# Fitting a minibinder to an EVE domain

How does a small protein hold a surface that mixes charges, greasy side chains and exposed backbone? Covering hydrophobic groups pays, but every polar group pulled out of water needs a new partner. This site on a bacterial EVE domain-containing protein poses that problem to a 72-residue minibinder.

Target sequence: MAAAMATRRYWLMKSEPYKYSFAQLVKDGQTRWDGVRNYEARNNLREMKIGDLALFYHSNDGKSVAGVARIKREAYPDPSAPDEDWSAVDVEPVAPLKVQVSLDTIRDDPAFAEIALLKRSRLSVVPVSKEHFDRILKLGKTKIA

Starting binder: QEEDDEDDDLDDDDDEDNAMQRRPPPPNAEELLAAAGLSPEWRRILLRLLEQDERYYRRHEARQRRRRARAQ

This is the structural model for those sequences.
């Protein structure tokens, strides 16, 4: 039950590797996911539950899914904006993908036609279906317990 | 056409967030490997990611320097 809870949801979270990379998350052991300033992305953060899994997507220069993270702390007031109604979550690394899954690979695969990464390209935090999550892990040659 | 160059305009640029605005230089290999533990597979993957991260960091720093110079 530890790795695959019955109500677990799946997400994709964007970070430019210049700002904060998956390798940096591994080095730090966990991090606060702060600085989200889009209302829809904020509302997505607020739906996350401890144990949910997130594809750590390297945006901008990276343009690929680099790894899997897990939600460690549910949404709380974002300390970087203490006087405004923004939220942060905490995440921890689960595993790097053995093979990174590029945006081009996702774009060219019809099974992802409706994935929010493509349909909501300006949104930094989006939900991902279990089917899409599993397919990305398969393309990344990565299994998680 | 959705050109490959449009990726940084459509999904990477201005997602209206300042998320993860830390900009640390990439960790050195020893720090990363110590944090990653002893899995030989993880170590290989993460070192490859680190090489990519160093290229991204240098490229982005150069791009930002040019933007600031042009804006002045």
């Amino acid at each position: 039950m530890a790795a695959a809870m019955a109500t677990r949801r799946y997400w994709l979270m964007k970070s430019e590797p210049y700002k904060y990379s998956f390798a940096q998350l591994v080095k730090d052991g966990q991090t606060r996911w702060d600085g989200v300033r889009n209302y829809e992305a904020r509302n997505n953060l607020r739906e996350m539950k401890i144990g949910d899994l997130a594809l750590f997507y390297h945006s901008n220069d990276g343009k690929s899914v680099a790894g899997v993270a897990r939600i460690k702390r549910e949404a709380y007031p974002d300390p970087s904006a203490p006087d405004e109604d923004w939220s942060a979550v905490d995440v921890e690394p689960v595993a790097p993908l053995k093979v990174q899954v590029s945006l081009d690979t996702i774009r060219d695969d019809p099974a992802f036609a409706e994935i929010a990464l493509l349909k909501r390209s300006r949104l930094s935090v989006v939900p991902v279906s279990k089917e899409h999550f599993d397919r990305i892990l398969k393309l990344g040659k990565t299994k998680i317990a | 056409q959705e050109e490959d160059d449009e990726d940084d305009d459509l999904d990477d640029d201005d997602d209206e967030d300042n998320a993860m605005q830390r900009r640390p230089p990439p960790p050195n290999a020893e720090e990363l490997l110590a944090a990653a533990g002893l899995s030989p597979e993880w170590r290989r993957i993460l070192l490859r990611l680190l090489e990519q991260d160093e290229r991204y960091y240098r490229r982005h720093e150069a791009r930002q320097r040019r933007r600031r110079a042009r804006a002045q």

All structures and outcomes here are computed, and none is confirmed by experiment. Each mutant is built on the baseline, the best design so far, and only an improvement is carried forward. Mutated residues belong to the binder, and the partners they touch belong to the target.

## 1. Asp12→Glu/Met20→Gly/Arg23→Asn

Problem: In the binder's long loop, Asp12 grazes the target, Met20 rests on Ser15, Tyr20 and Trp33, and Arg23 bonds to Lys19's backbone. What should these mutations do to engagement?

Solution: Engagement is predicted to weaken. None of the replacements holds a firm contact. Glycine probably hurts by removing methionine's packing and loosening the backbone, which loses its hydrogen bond to target Asp34.

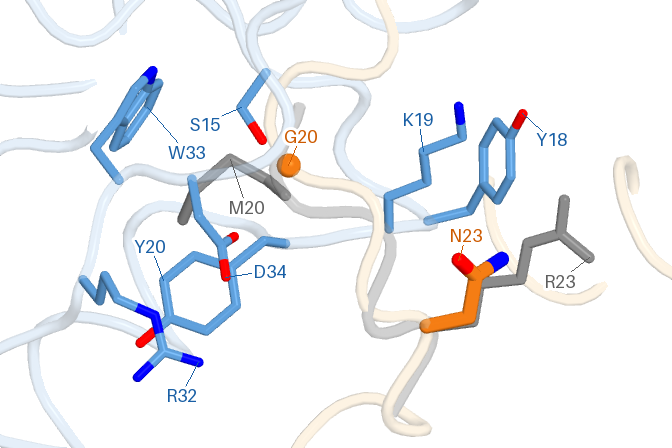
Met20→Gly/Arg23→Asn near target Lys19, Tyr20 and Trp33, with old side chains gray, new ones orange and target residues blue. Each close-up shows one of several predicted models, with close polar atoms joined by dashes; the discussion ignores those that don't recur across predictions.

## 2. Asp13→Glu/Ile45→Met

Problem: Loop residue Asp13 brushes Asn60, while Ile45 in helix 2 lies against Pro96 and Lys98. Does this pair make the binder stickier?

Solution: No, it is modelled as less sticky. Met45 keeps both partners, Glu13 has none, and binder Arg23 loses its backbone bond. The contacts offer no clear cause.

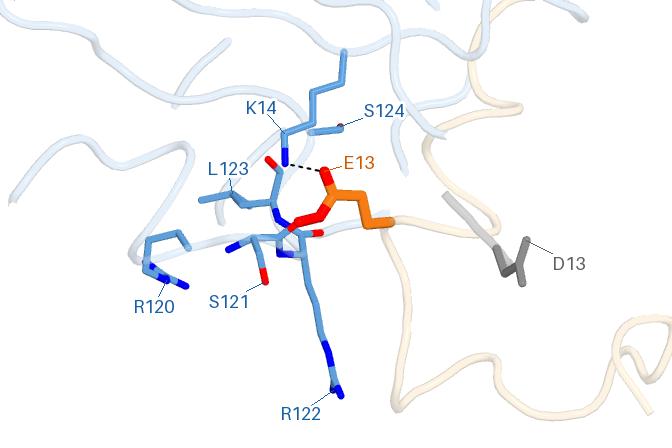
Asp13→Glu near target Lys14 and Arg122, with the old binder overlaid on the new pose.

## 3. Glu16→Lys/Asp17→Gln/Glu31→Met

Problem: In the loop, Glu16 pairs with Arg122 and Asp17 hydrogen-bonds to Ser124. In helix 1, Glu31 touches Lys27. Would this mutant outcompete the baseline?

Solution: No, it is expected to lose. Met31 still touches Lys27, but both loop interactions vanish and the binder shifts. Removing negative charge near target arginines is a plausible cause.

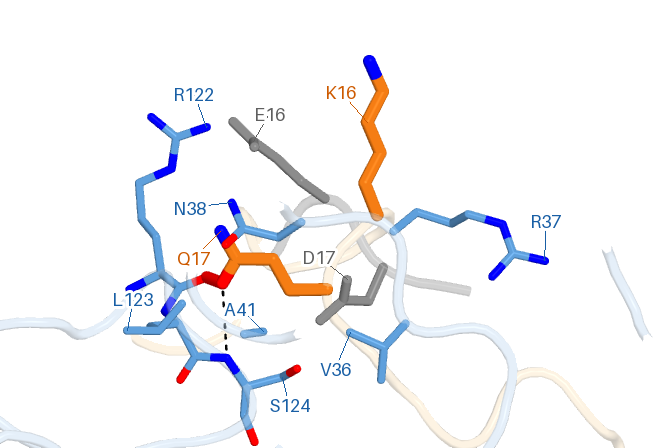
Glu16→Lys/Asp17→Gln near target Arg37, Arg122 and Ser124.

## 4. Arg22→Glu/Tyr56→Ala

Problem: Loop residue Arg22 engages Tyr20, Thr31, Arg32 and Asp34. Tyr56 in helix 2 covers Pro17, Asp61 and Gly62. Does this mutant outperform the baseline?

Solution: No, predicted binding is on par. Glu22 lets go, Ala56 keeps only Asp61, and binder Leu49 gains target Ala66. The contacts do not explain why such losses cost so little.

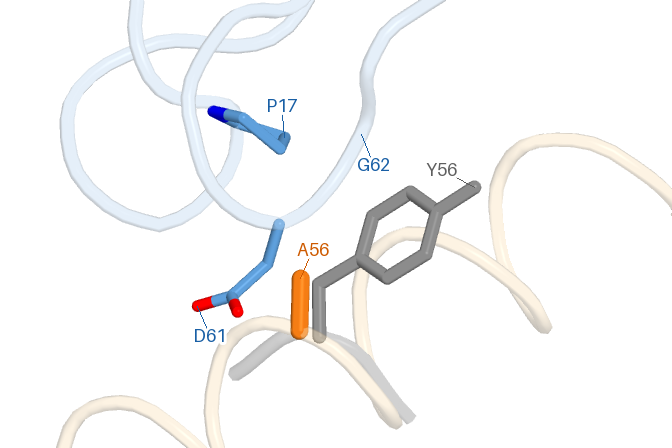
Tyr56→Ala near target Pro17, Asp61 and Gly62.

## 5. Trp42→Gln/Tyr56→Ala

Problem: In helix 2, Trp42 covers Val94, Ala95 and Pro96, and Tyr56 covers Pro17, Asp61 and Gly62. Should losing both aromatics worry us?

Solution: No, predicted binding improves, and this becomes the baseline. Gln42 keeps Pro96 and Ala56 keeps Asp61, while binder Ala35 and Leu38 settle onto target Val26. Less bulk may allow closer seating, though neither mutation is tested alone.

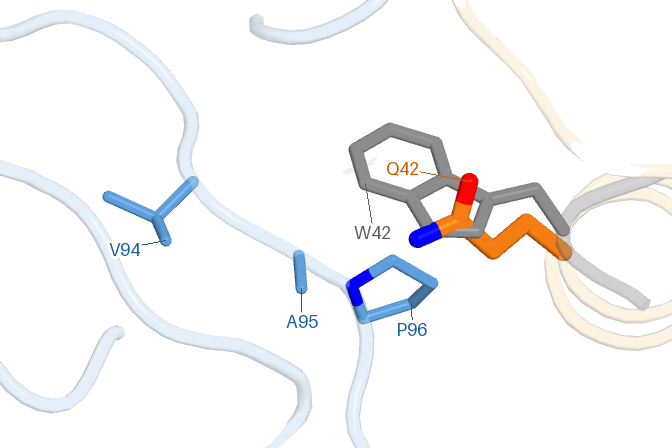
Trp42→Gln near target Val94, Ala95 and Pro96.

## 6. Asp14→Glu/Leu38→Ile/Leu49→Phe

Problem: In the loops, Asp14 sits by target Glu16 and Ser59, and Leu38 touches Val26. Leu49 in helix 2 meets Ala66 and Gln100. Is binding up, down or flat?

Solution: Sharply down in the prediction, with no reliable placement of the binder. The reshaped hydrophobic side chains may fit poorly, but there are no contacts to check.

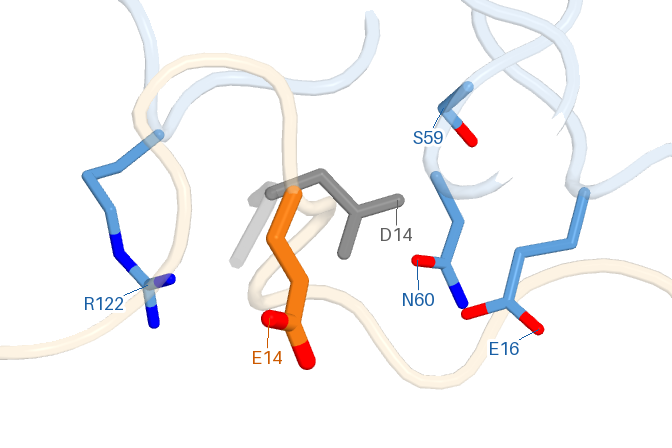
Asp14→Glu near target Glu16, Ser59 and Arg122.

## 7. Glu16→Asp/Pro24→Ile/Arg63→Met

Problem: In the loop, Glu16 holds Arg122 by charge and backbone, and Pro24 skims Lys19 and Gln24. Arg63 in helix 2 pairs with Asp61. How should engagement respond?

Solution: It is predicted to strengthen, so all three mutations stay. Asp16 keeps only the backbone bond, Ile24 lies on Tyr20 and Gln24, and Met63 disengages. Binder Asp12 gains a salt bridge to target Lys63. Better loop seating may outweigh the lost charge pairs.

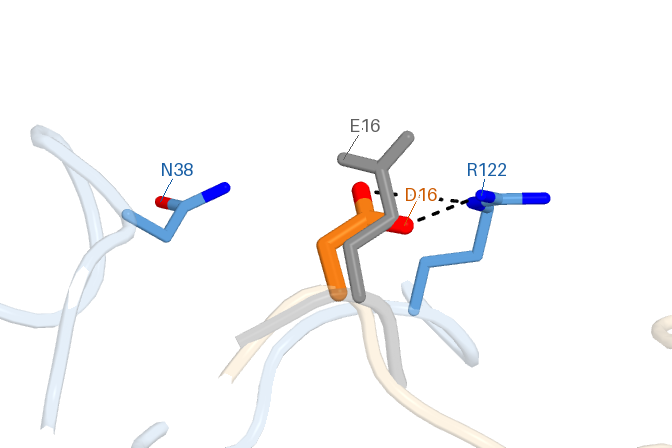
Glu16→Asp near target Asn38 and Arg122.

## 8. Asp15→Gln/Leu46→Lys

Problem: Loop residue Asp15 touches Arg122 and Ser124. Leu46 in helix 2 nestles among Phe22, Val26 and Pro96. Is this mutant stickier?

Solution: No, it is modelled as far less sticky, and no dependable complex emerges. Putting lysine's charge into a hydrophobic patch is the likely problem, although Gln15 may contribute.

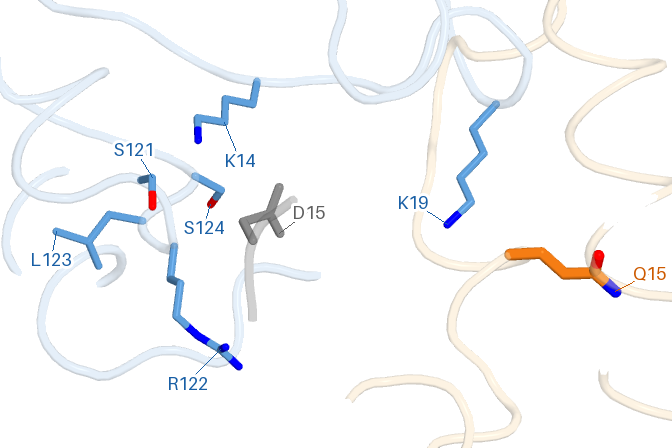
Asp15→Gln near target Arg122 and Ser124, with the mutant overlaid on the earlier pose.

## 9. Asp17→Glu/Asn18→Gln/Leu46→Val

Problem: In the loop, Asp17 hydrogen-bonds to Arg37, Asn38 and Ser124, and Asn18 to Gly35. Helical Leu46 meets Phe22, Val26 and Pro96. Would this mutant beat the baseline?

Solution: No, it is predicted to lose. The binder shifts, Glu17 detaches, Gln18 merely grazes Asp34, and Val46 touches Ala23 and Pro96. Each mutation preserves chemical character, suggesting that side-chain length matters.

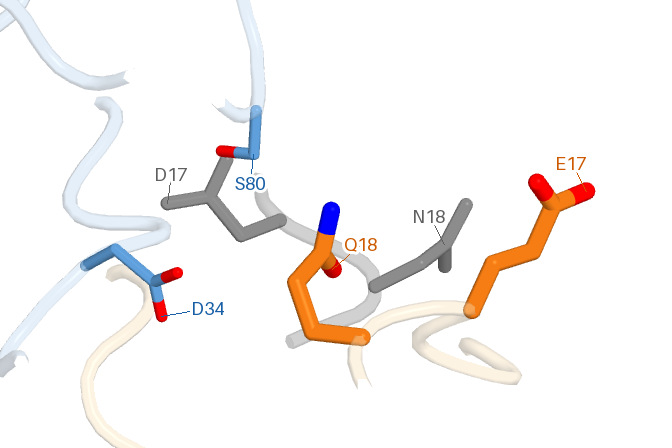
Asp17→Glu/Asn18→Gln with target Asp34 and Ser80, the old binder overlaid on the new pose.

## 10. Asp14→Trp/Met20→Phe/Ile45→Val

Problem: In the loop, Asp14 neighbours target Glu16, and Met20 rests on Tyr20 and Trp33. Helical Ile45 touches Pro96 and Lys98. Is it fair to call this mutant a better binder?

Solution: No, it underperforms in the model. Val45 keeps its partners, but Trp14 finds none, Phe20 leaves the aromatics, and the binder moves. A rigid ring may not fit where flexible methionine does.

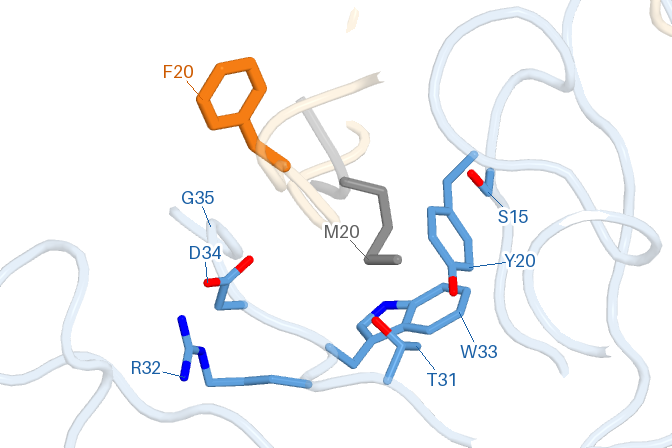
Met20→Phe near target Tyr20, Trp33 and Asp34.

## 11. Gln21→Arg/Arg48→Leu

Problem: Loop residue Gln21 hydrogen-bonds to Lys19, and Arg48 in helix 2 to Lys98's backbone. Is binding at risk?

Solution: No, predicted binding is about unchanged. Both bonds disappear, as does binder Arg22's salt bridge with target Asp34. Water may satisfy these polar groups nearly as well.

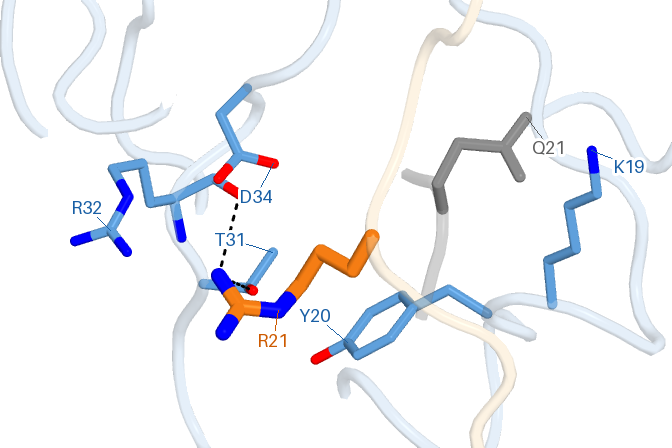
Gln21→Arg near target Lys19 and Asp34.

## 12. Gln21→Glu/Pro26→Leu/His60→Leu

Problem: In the loop, Gln21 bonds to Lys19 and Pro26 brushes Gln24. His60 in helix 2 lies on Tyr18. Up, down or flat?

Solution: Predicted binding is far down. Glu21 gains a salt bridge to Lys19, Leu26 makes only glancing contacts, and Leu60 keeps Tyr18. However, binder Asp12 loses its bridges to target Lys63 and Arg107. Losing proline's stiffness might unsettle the loop, but local contacts do not explain the drop.

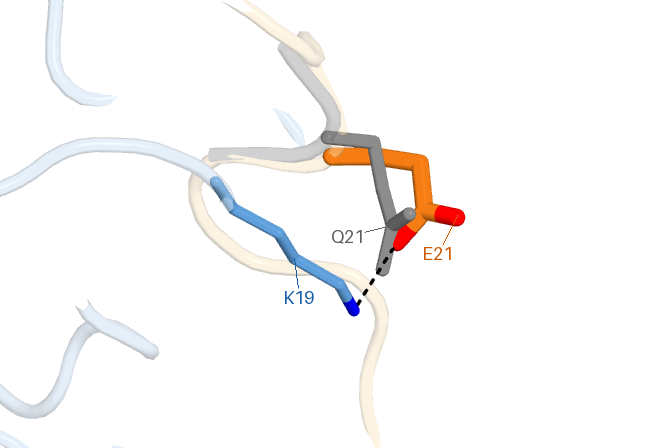
Gln21→Glu near target Lys19.

## 13. Arg22→Lys/Ile45→Thr/Ala56→Leu

Problem: Loop residue Arg22 engages Tyr20, Thr31, Arg32 and Asp34. In helix 2, Ile45 touches Pro96 and Lys98, and Ala56 touches Asp61. What happens to engagement?

Solution: It is predicted to weaken. All three positions keep their partners, and Leu56 adds Pro17. Farther away, binder Asp12 loses its salt bridges and Asp13 its bond to target Lys14, so the cost may be indirect.

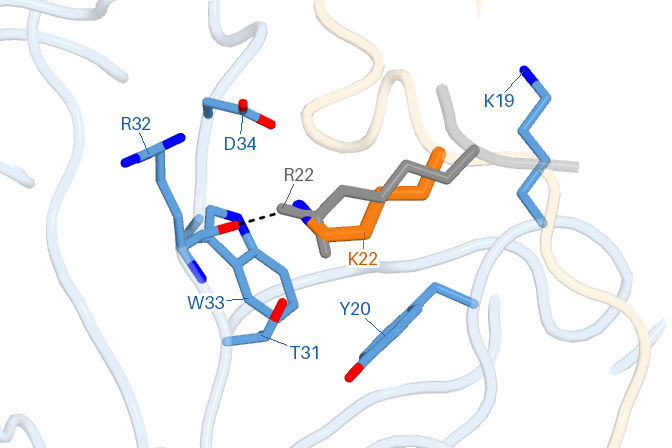
Arg22→Lys near target Tyr20, Thr31 and Asp34.

## 14. Asp15→His/Glu31→Tyr/Leu38→Thr

Problem: In the loops, Asp15 touches Arg122 and Ser124, and Leu38 touches Val26. Glu31 in helix 1 meets Lys27. Do these mutations add stickiness?

Solution: No, computed stickiness falls. His15 and Tyr31 lose hold, and Thr38 hardly reaches Val26. Small, polar threonine probably covers valine poorly, though any of the three could contribute.

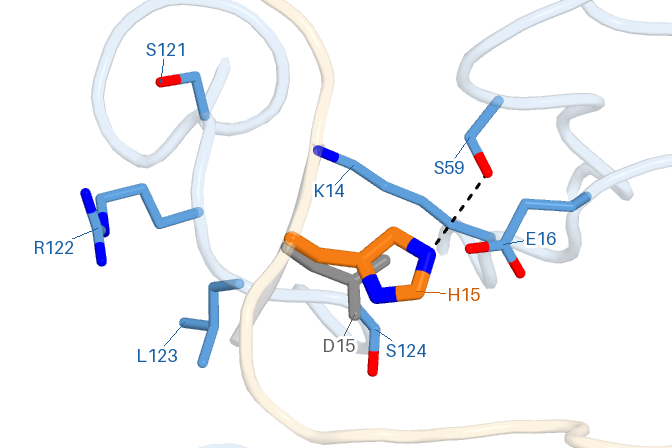
Asp15→His near target Arg122 and Ser124.

## 15. Asp13→Glu/Ile45→Met/Gln52→Lys

Problem: Loop residue Asp13 now hydrogen-bonds to Lys14, Tyr57 and Asn60. In helix 2, Ile45 touches Pro96 and Lys98, and Gln52 bonds to Gln100. Could this mutant displace the baseline?

Solution: No, it is expected to lose badly. Met45 keeps its partners, but Glu13 and Lys52 make only faint contacts. Glutamate is plausibly too long for aspartate's network. Mutant 2 fits that reading, although it also carries Met45.

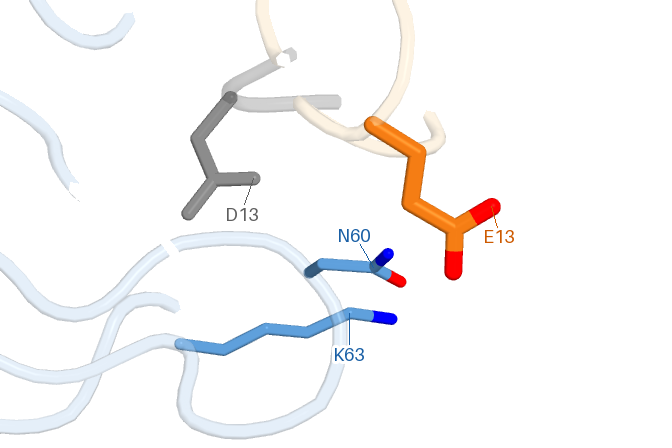
Asp13→Glu near target Asn60 and Lys63, with the old binder overlaid on the new pose.

## 16. Asp11→Glu/Asp14→Glu/Arg23→Asn

Problem: Along the loop, Asp11 touches Asn60, Asp14 sits near like-charged target Glu16, and Arg23 now lacks a lasting partner. Does this mutant outperform the baseline?

Solution: Yes, predicted binding improves, making it the new baseline. Glu11 pairs with Lys63, both new glutamates hydrogen-bond through their backbones to Arg122, and Asn23 bonds to Lys19's backbone. Extra length may bring one acid toward a positive charge and let the other escape repulsion.

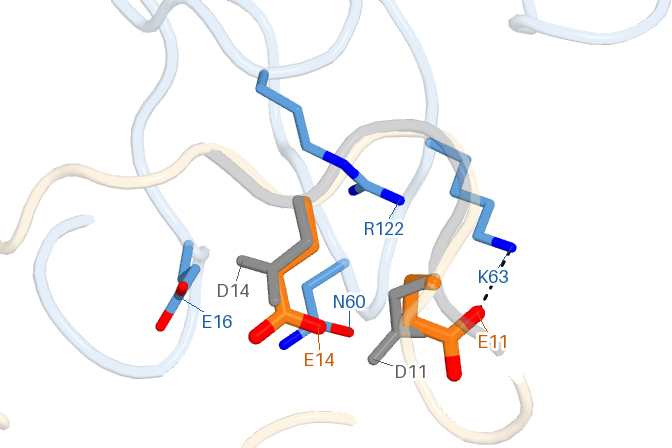
Asp11→Glu/Asp14→Glu near target Glu16, Lys63 and Arg122.

## 17. Asp13→Thr/Arg22→Gln/Leu46→Met

Problem: In the loop, Asp13 bonds to Lys14, Tyr57 and Asn60, and Arg22 to Thr31, Arg32 and Asp34. Helical Leu46 meets Phe22, Val26 and Pro96. Is there cause for concern?

Solution: Yes, binding is predicted to worsen. Met46 keeps the hydrophobic patch and adds Ala23, but Thr13 and Gln22 give up their polar networks, the likelier source of the loss.

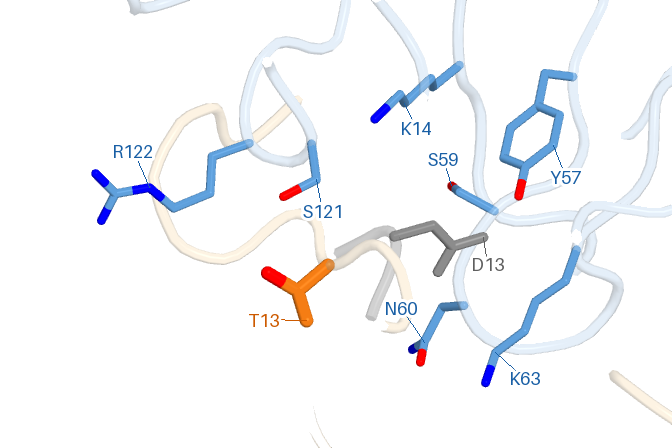
Asp13→Thr near target Lys14, Tyr57 and Asn60.

## 18. Glu14→Asp/Arg22→Ile/Asn23→Lys

Problem: In the loop, Glu14 bonds to Arg122, Arg22 to Thr31, Arg32 and Asp34, and Asn23 to Lys19. Does binding rise, fall or hold?

Solution: It falls in the model. Asp14 again sits near target Glu16, while Ile22 and Lys23 only skim the surface. Renewed repulsion and lost hydrogen bonds probably combine.

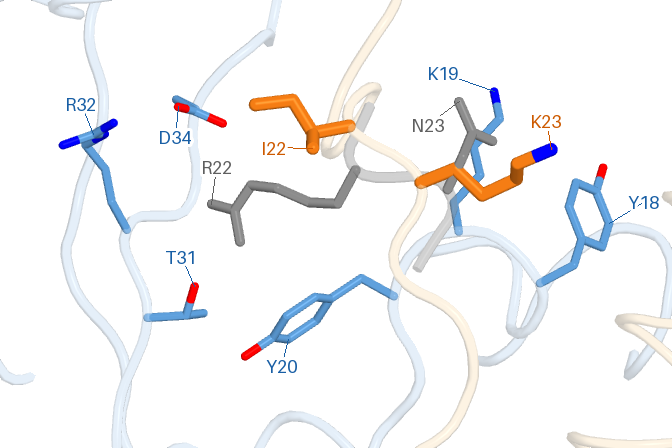
Arg22→Ile/Asn23→Lys near target Lys19, Thr31 and Asp34.

## 19. Asp15→Ile/Asn18→Ala

Problem: In the loop, Asp15 touches Arg122 and Ser124, and Asn18 now bonds to Lys19. What is the consequence for engagement?

Solution: Little change is predicted, so the baseline stays. Ile15 lies against Lys14 and Ser124, while Ala18 just brushes Gly35. The new packing may offset the polar contacts lost along the loop.

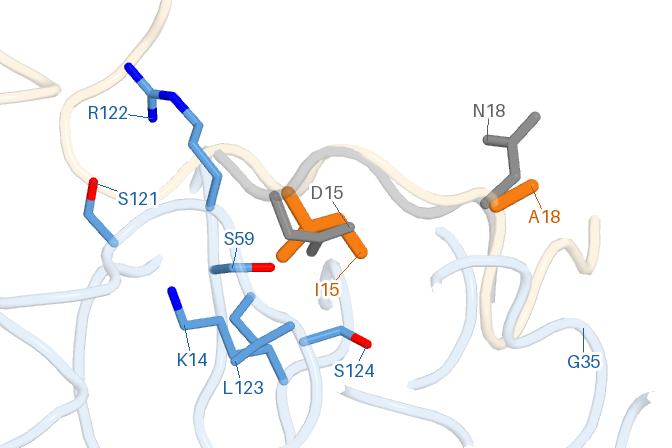
Asp15→Ile/Asn18→Ala near target Lys14, Gly35 and Ser124.

## The resulting design

Mutant 16 is the best overall, with a confidently modelled interface and far better predicted binding than the start. It carries Asp11→Glu/Asp14→Glu/Glu16→Asp/Arg23→Asn/Pro24→Ile/Trp42→Gln/Tyr56→Ala/Arg63→Met.

Final sequence: QEEDDEDDDLEDDEDDDNAMQRNIPPPNAEELLAAAGLSPEQRRILLRLLEQDERAYRRHEAMQRRRRARAQ

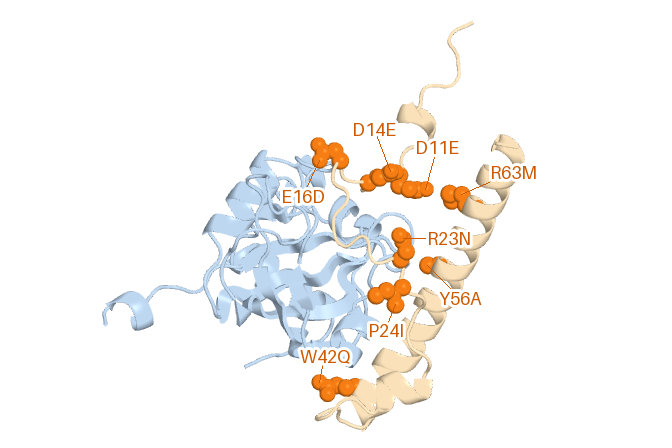
The final complex, with the target pale blue, the binder pale orange and side chains changed from the start as orange spheres.

## What this target wants

The predictions favor an acidic loop with side chains of particular lengths, although grouped mutations make each preference an inference. Binder Glu11 and Asp12 pair with target Lys63, and Asp12 also with Arg107. Short aspartates suit the hydrogen-bond networks at binder positions 13 and 17, while glutamate at 14 appears to avoid target Glu16. Flexible binder Met20 fits target Tyr20 and Trp33, amid backbone bonds to target Lys19, Asp34 and Gly35.

They also favor moderately sized hydrophobic residues on and between the helices. Binder Leu38, Ile45, Leu46 and Leu49 together cover target Phe22, Val26 and Pro96. Large aromatics appear unnecessary at binder positions 42 and 56, and even well-connected Arg22 is replaced without net cost in one mutant.

The predictions argue against a charge at binder position 46, glycine or a ring at 20, and replacing the aspartates at 13 or 17. Above all, they discourage gaining a local contact at the expense of the acidic loop's hold.